An antibody Fv against the mRNA interferase YafQ

An asparagine at the end of a helix marked this site on YafQ, an mRNA interferase from Carnobacterium. Beside it lay a small hydrophobic patch ringed by charged side chains. All structures and outcomes here were computed, with a prediction rather than an assay deciding each comparison.

Target sequence: MLKLRKTSLFKKQYKKMISSGRYKEENFVEILKKLVNQEPLDEKHNDHSLVGQKRPVRELHINPDWLLIYLIDDKQLILTVVQTGTHSDLFGHKQQF

Starting Fv: VH: EVQLQQSGAELVRPGASVKLSCTASGFTFPRDEDHWVKQRPEQGLEWIGRISSYNGQTRYAPKFQDKATITADTSSNTAYLQLSSLTSEDTAVYYCTRDEKSDSGIYIYWGQGTTLTVSS VL: DIQMTQTTSSLSASLGDRVTISCRASQDIFGDINWYQQKPDGTVKLLIYYKKRYQSGVPSRFSGSGSGTDYSLTISNLEQEDIATYFCQQGFIIPLTFGGGTKLEIK

Co-folded model of the target and the binder:
Amino acid sequence: MLKLRKTSLFKKQYKKMISSGRYKEENFVEILKKLVNQEPLDEKHNDHSLVGQKRPVRELHINPDWLLIYLIDDKQLILTVVQTGTHSDLFGHKQQF
Amino acid sequence: EVQLQQSGAELVRPGASVKLSCTASGFTFPRDEDHWVKQRPEQGLEWIGRISSYNGQTRYAPKFQDKATITADTSSNTAYLQLSSLTSEDTAVYYCTRDEKSDSGIYIYWGQGTTLTVSS
Amino acid sequence: DIQMTQTTSSLSASLGDRVTISCRASQDIFGDINWYQQKPDGTVKLLIYYKKRYQSGVPSRFSGSGSGTDYSLTISNLEQEDIATYFCQQGFIIPLTFGGGTKLEIK
């Protein structure tokens, strides 16, 4: 099983997403359960590596317009949830995670 | 209308193996998970493991990894728990549970329990 | 492993009372908690899966609350049929784990 870590930025962004009323927390929790238990994700979540990043970060879609940026350290067995938001929130002006 | 019917009580000797069964009715196959739970008076409830009836994958609690084997037969809608190399520590009531996923949520149903007694 | 702690192992209350049974997880379980009722004859039923829905047929006097590591089950207007042991369970990290149970008795 992976140990979960959350960045401070993720915590802010997550609170913003949930407070909007458009995004359901249970959809994130279902993804998180699969990641921490190292179970396969449904293909609809389009989990993939991001190119051009200084860290081996991955992106998935919790919902079509709700993205999760995360990192797995396979040696320490740590899952870090790095950032979350809409495509515009994450890729509008900044592209480094 | 969802029901889980478990096999009857078992009295077995140390060192033997036993296979417990749990037959489900009223479920919408095949997307459910079947779980097994052990209950002893002083030890409470312990999760043994699960099997996905969707793809047959199993997961076990570490302490049961070498003790338990969970299987399923989709044609009879039955899950099985096999326990090997029985000792007095295996004396317990064993429950099966089944998750049913739908658009409206997850429901969890329990069987009636099967008493296993391991006695010399 | 996530440890689930129900510090109250036994609770005595009167008919019509409101009781609250507490459950604490050793780490955040993100609301992935279930509450079960085990009757004296051994039958077990799901009462609540906190972030999803109440199981069909569960009386409205049962309610769940909490977040993070701290969760509770509240039973209002206690009835004789509520004599049982109540268990919490986390479903977030394998192995799935249960609290030690809270035995409810009616005086």

Binder residues carry H: or L: for the heavy or light chain and are numbered sequentially along each chain; target residues have no prefix. Each mutant was made from, and compared with, the template, meaning the best design so far.

At the start, the backbones of L:Phe92 and L:Ile94 in CDR-L3 hydrogen-bonded to that asparagine, Asn37. L:Phe92 and L:Phe30 covered the patch around Val29 and Leu32, while H:Arg50 and H:Arg59 in CDR-H2 formed salt bridges with Glu39.

The first mutant carried L:p.Ile94Asn, and computed binding went down sharply. The isoleucine had rested against Met1 and Asn37. The asparagine kept the Asn37 contacts and added a hydrogen bond to Glu39, but it left Met1, and L:Phe92 lost Val29. The new polar bond apparently could not repay the lost nonpolar packing.

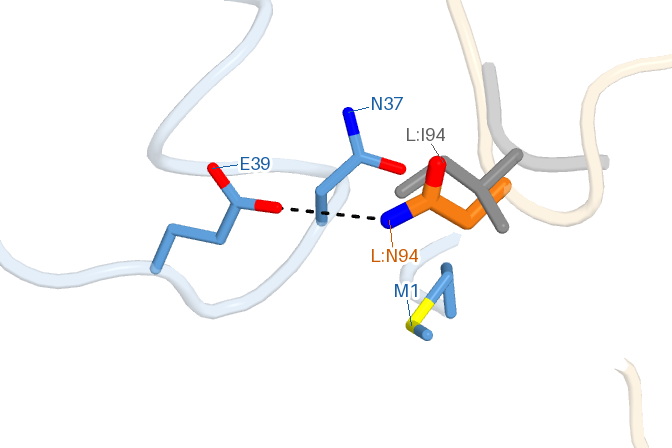
L:p.Ile94Asn, with the old side chain gray, the new one orange, and target residues Met1, Asn37 and Glu39 blue. The close-ups each come from a single predicted structure, whose polar contacts are dashed; the text follows the consensus of the predictions, so the two can differ.

Combining L:p.Phe30Tyr, L:p.Phe92Leu and L:p.Ile94Tyr was expected to hurt binding. In CDR-L1, L:Tyr30 kept Leu4, Lys6 and Leu32 but lost Val29. The smaller L:Leu92 no longer reached Val29 or Val36, and L:Tyr94 exchanged Met1 for Glu39. Thinner coverage of the hydrophobic patch was a plausible cause, though no single mutation could be blamed.

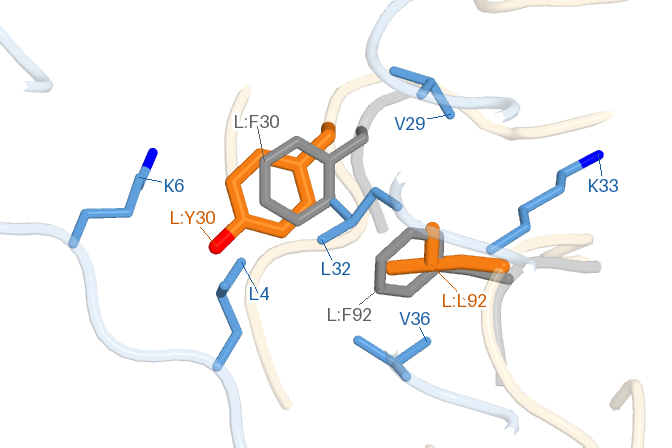
L:p.Phe92Leu and L:p.Phe30Tyr beside Leu4, Lys6, Val29, Leu32, Lys33 and Val36.

With H:p.Arg59Ser, L:p.Ile93Val and L:p.Ile94Val, computed binding fell steeply. The mutant could not be placed reliably on the target, so its contacts were unknown. Serine could not reproduce the salt bridge from H:Arg59 to Glu39, and the valines shortened side chains near Met1 and Asn37.

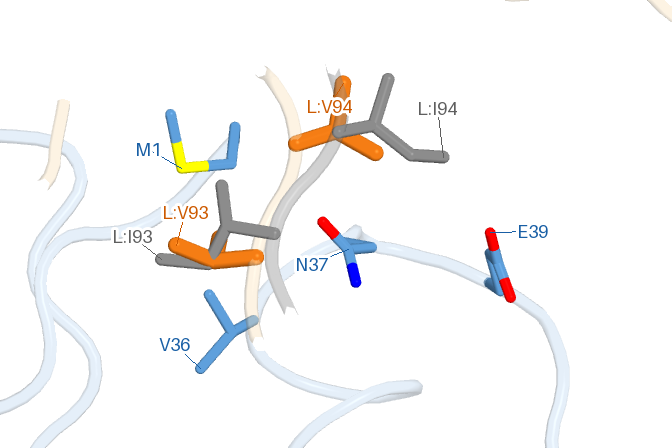
L:p.Ile94Val and L:p.Ile93Val near Met1, Val36, Asn37 and Glu39.

The mutations L:p.Asp32Tyr, L:p.Phe92Trp and L:p.Ile94Glu were expected to hurt greatly, and gave no dependable model of the complex. They removed the charge that paired L:Asp32 with Lys33, enlarged the ring on the hydrophobic patch and put an acid near Glu39. Crowding or repulsion might have contributed.

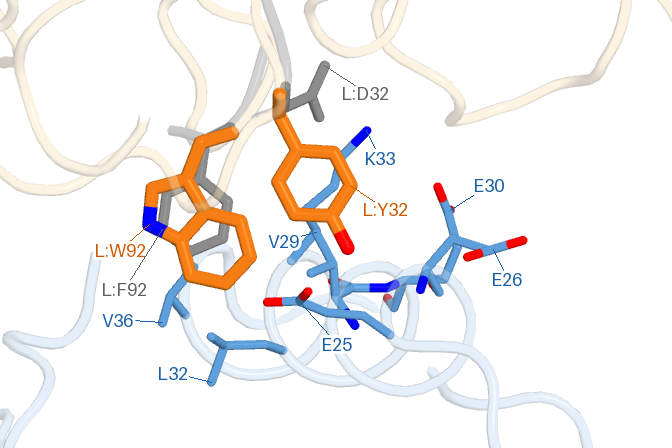
L:p.Phe92Trp and L:p.Asp32Tyr, overlaid on the template's pose near Val29, Glu30, Leu32, Lys33 and Val36.

At the same positions, L:p.Asp32Glu, L:p.Phe92His and L:p.Ile94Pro sent computed binding far down, leaving the binding mode uncertain. The acid was retained, but histidine offered a more polar ring to the patch. Proline, which lacks an amide hydrogen and restricts the backbone, may have disturbed the loop's hydrogen bonding to Asn37.

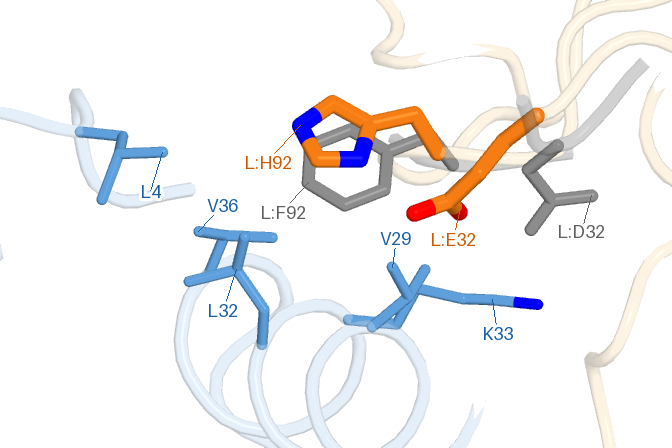
L:p.Phe92His and L:p.Asp32Glu, overlaid on the template's pose near Leu4, Val29, Leu32, Lys33 and Val36.

A mutant bearing H:p.Arg59Gly, L:p.Phe30Gly and L:p.Ile94Thr showed a large drop in computed binding and had no trustworthy placement. The glycines deleted an arginine that met Glu39 and a ring that lay across Leu4, Lys6, Val29 and Leu32. They may also have loosened their loops, while threonine brought a hydroxyl to the position facing Met1.

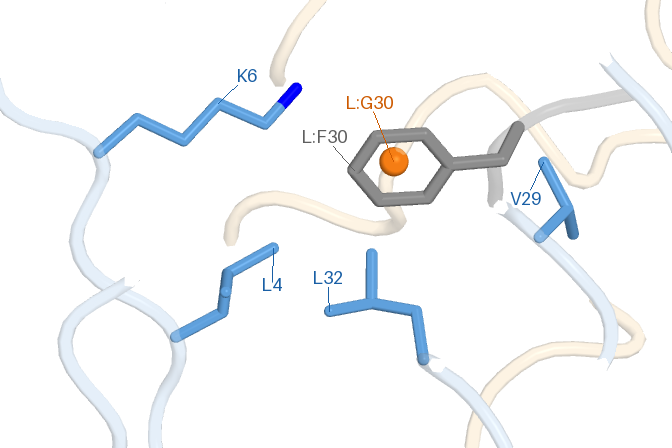
L:p.Phe30Gly beside Leu4, Lys6, Val29 and Leu32.

On its own, L:p.Ile94Ser was expected to hurt severely. No reliable structure emerged, but serine had little with which to replace the isoleucine's packing against Met1 and Asn37. Together with the asparagine mutant, this suggested that the position needed nonpolar bulk, even though its hydrogen bond came from the backbone.

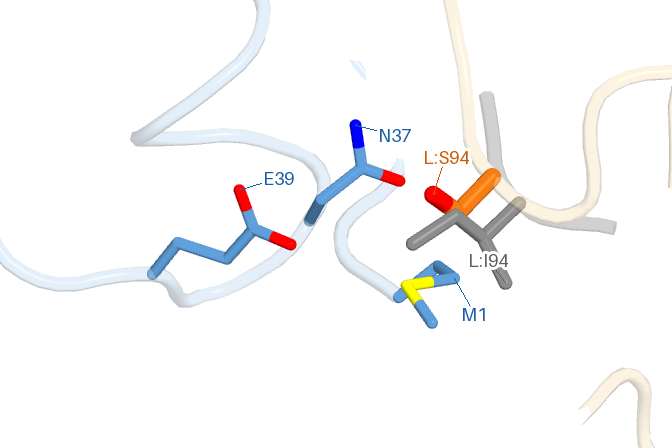
L:p.Ile94Ser, overlaid on the template's pose near Met1, Asn37 and Glu39.

With L:p.Phe30Glu, L:p.Gly31Lys and L:p.Ile94Phe, computed binding went up, and this mutant became the template. L:Glu30 turned the packing against Lys6 into a salt bridge while still touching Val29 and Leu32. L:Lys31 paired with Glu25, where glycine had made no lasting contact. L:Phe94 left Met1 but kept the backbone hydrogen bond and lay against Asn37 and Glu39.

Elsewhere, H:Lys101 gained a salt bridge to the target's Glu30 and the L:Gly91 backbone bonded to Lys33, although L:Phe92 lost Val29 and Val36. Better charge matching around the patch probably helped, but the contributions of the mutations could not be separated.

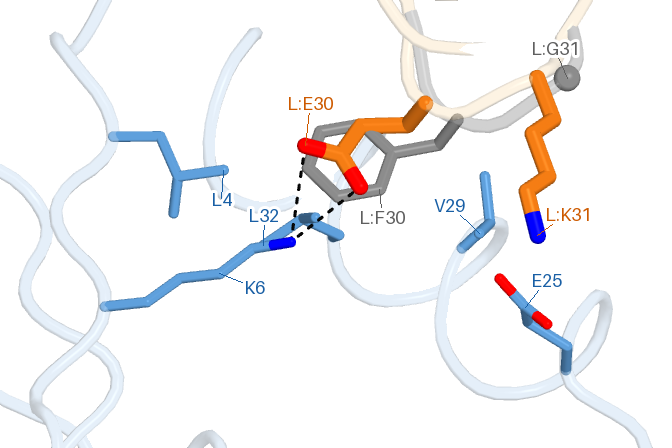
L:p.Phe30Glu and L:p.Gly31Lys beside Leu4, Lys6, Glu25, Val29 and Leu32.

Adding H:p.Arg59Phe, L:p.Tyr50Phe and L:p.Phe92Thr drove computed binding down heavily, and the new contacts could not be established. The mutations took away a partner for Glu39, the hydroxyl of a ring resting on Glu26 and Val29, and the aromatic cover over Leu32 and Lys33. Any of these losses could have mattered.

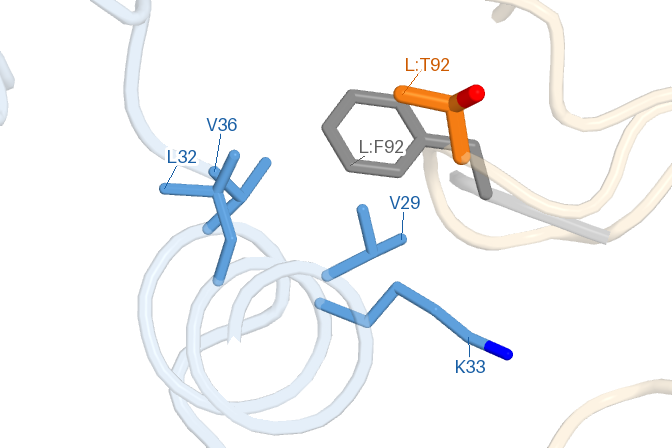
L:p.Phe92Thr, overlaid on the template's pose near Val29, Leu32, Lys33 and Val36.

The single CDR-L1 mutation L:p.Asp32Ala was expected to help, and it was carried into the template. The aspartate had formed a salt bridge with Lys33 but had also sat close to the target's Glu30. Alanine merely grazed Val29. Around it, L:Tyr49 gained a hydrogen bond to that glutamate, L:Glu30 traded Val29 for Leu4, and L:Phe92 traded Lys33 for Val36, which L:Ile93 released. Relief from like-charge repulsion seemed to outweigh the lost salt bridge, a reminder to judge an ion pair together with its neighbours.

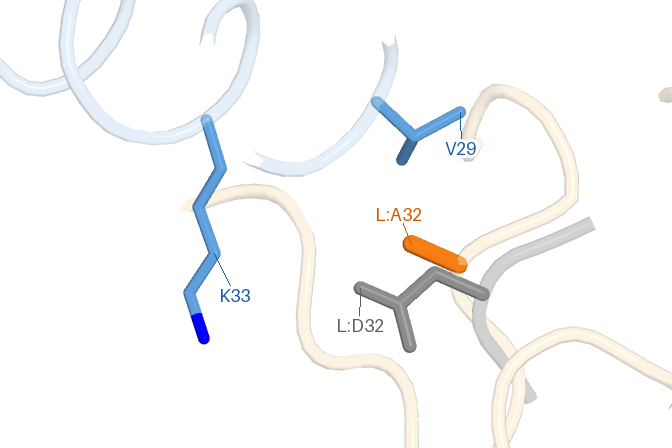
L:p.Asp32Ala beside Val29 and Lys33.

Together, H:p.Tyr54Asn, L:p.Phe92Met and L:p.Ile93Val brought computed binding down sharply, with no credible docked structure. H:Tyr54 had only brushed Asp42 and Glu43, whereas L:Phe92 had covered Leu32 and Val36 and L:Ile93 had met Met1. A flexible methionine and a shorter valine may have filled that surface poorly.

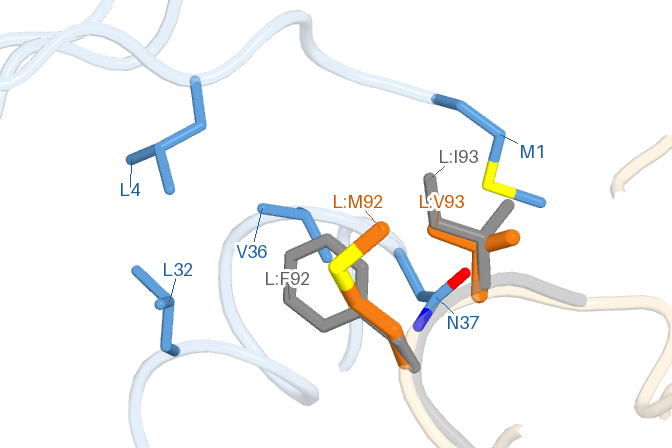
L:p.Phe92Met and L:p.Ile93Val, overlaid on the template's pose near Met1, Leu4, Leu32, Val36 and Asn37.

In CDR-H3, H:p.Ser104Gly left computed binding essentially unchanged, so the template stood. The serine had made no stable contact and the glycine only skimmed Lys24, consistent with a position at the edge of the interface.

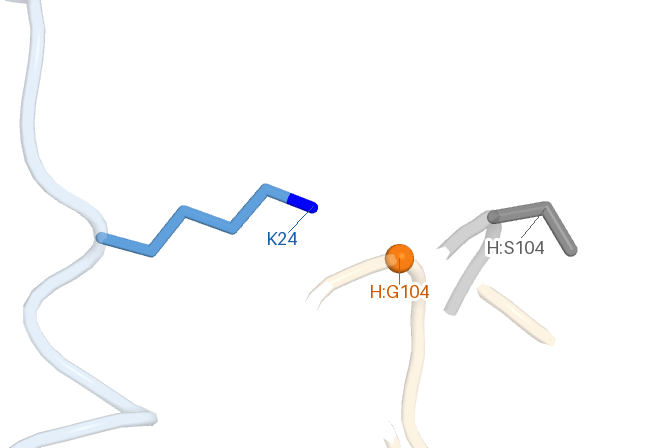
H:p.Ser104Gly near Lys24, with the template overlaid on the mutant's pose.

The heavy-chain mutations H:p.Arg31Tyr, H:p.Arg50Tyr and H:p.Tyr54His were expected to hurt badly, and the complex could not be modelled with confidence. H:Arg31 in CDR-H1 had paired with Asp42, and H:Arg50 with Glu39. Losing those charges seemed a likelier cause than altering the slight contact at H:Tyr54, although none was tested alone.

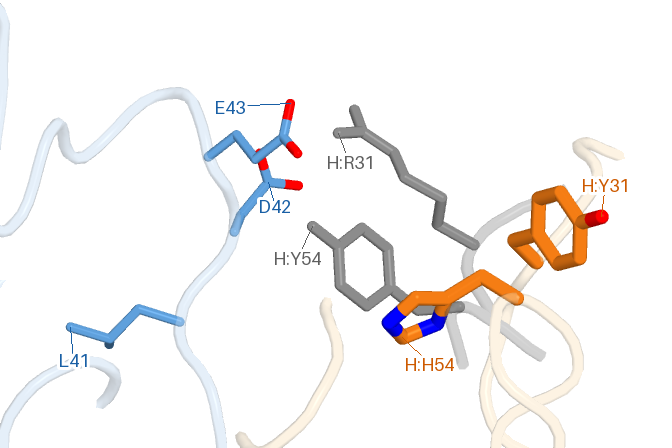
H:p.Arg31Tyr and H:p.Tyr54His, overlaid on the template's pose near Leu41, Asp42 and Glu43.

After H:p.Arg59Trp, H:p.Lys101Arg and L:p.Phe94Leu, computed binding went down by a wide margin and the placement was unresolved. Tryptophan removed a charge facing Glu39, and leucine offered less surface to Asn37 and Glu39, so that corner may have been weakened from both chains. Arginine preserved the charge facing the target's Glu30 but changed its shape.

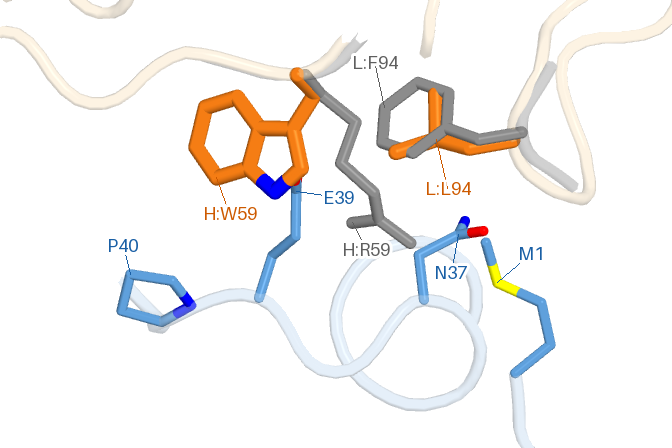
L:p.Phe94Leu and H:p.Arg59Trp, overlaid on the template's pose near Met1, Asn37, Glu39 and Pro40.

In CDR-L2, L:p.Tyr54Phe was predicted to be about neutral and was not retained. Removing the hydroxyl ended a hydrogen bond to Glu26 and left the ring without a steady partner. That bond appeared dispensable, perhaps because L:Lys52 also engaged Glu26.

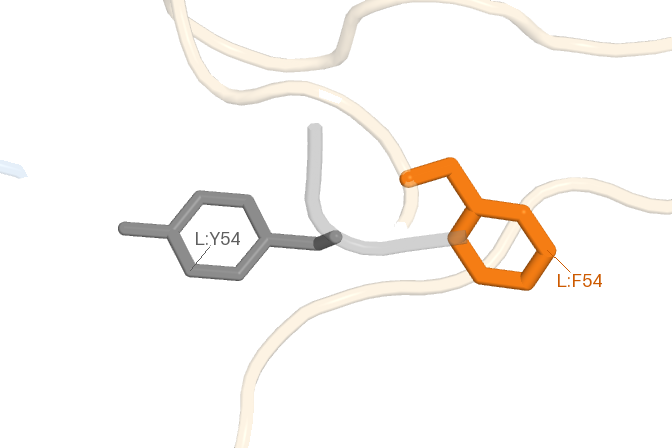
L:p.Tyr54Phe, with the template overlaid on the mutant's pose and no target residue near enough to draw.

The best design therefore carried L:p.Phe30Glu, L:p.Gly31Lys, L:p.Asp32Ala and L:p.Ile94Phe. Its computed binding was far above that of the starting Fv, and its interface was predicted with confidence.

Final Fv: VH: EVQLQQSGAELVRPGASVKLSCTASGFTFPRDEDHWVKQRPEQGLEWIGRISSYNGQTRYAPKFQDKATITADTSSNTAYLQLSSLTSEDTAVYYCTRDEKSDSGIYIYWGQGTTLTVSS VL: DIQMTQTTSSLSASLGDRVTISCRASQDIEKAINWYQQKPDGTVKLLIYYKKRYQSGVPSRFSGSGSGTDYSLTISNLEQEDIATYFCQQGFIFPLTFGGGTKLEIK

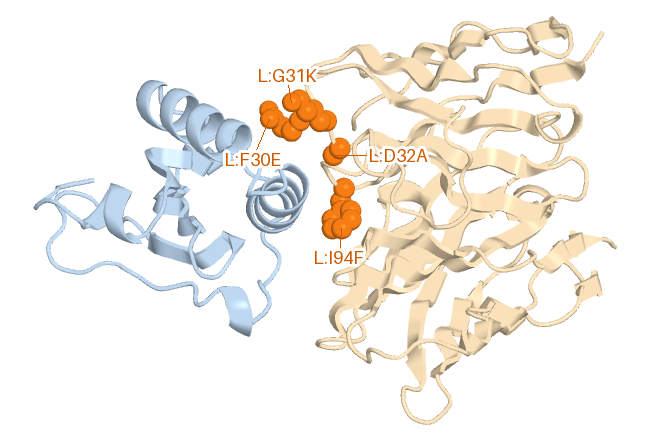
The final complex, with the target pale blue, the binder pale orange and the side chains that differ from the start as orange spheres.

The predictions favored a binder that held Asn37 with its CDR-L3 backbone and surrounded it with large nonpolar side chains: L:Phe92 on Leu32 and Val36, L:Ile93 on Met1, and L:Phe94 on Asn37 and Glu39. Small polar residues at L:94 were the clearest thing to avoid. Every mutant that replaced L:Phe92 or H:Arg59 also fared worse, though always in company with other mutations.

Around that centre, the predictions favored complementary charges: H:Arg50 and H:Arg59 for Glu39, H:Arg31 for Asp42, H:Lys101 for the target's Glu30, L:Lys31 for Glu25, and L:Glu30 for Lys6. At L:32, where the target presented Lys33 and Glu30 side by side, they preferred a small neutral side chain to an acid.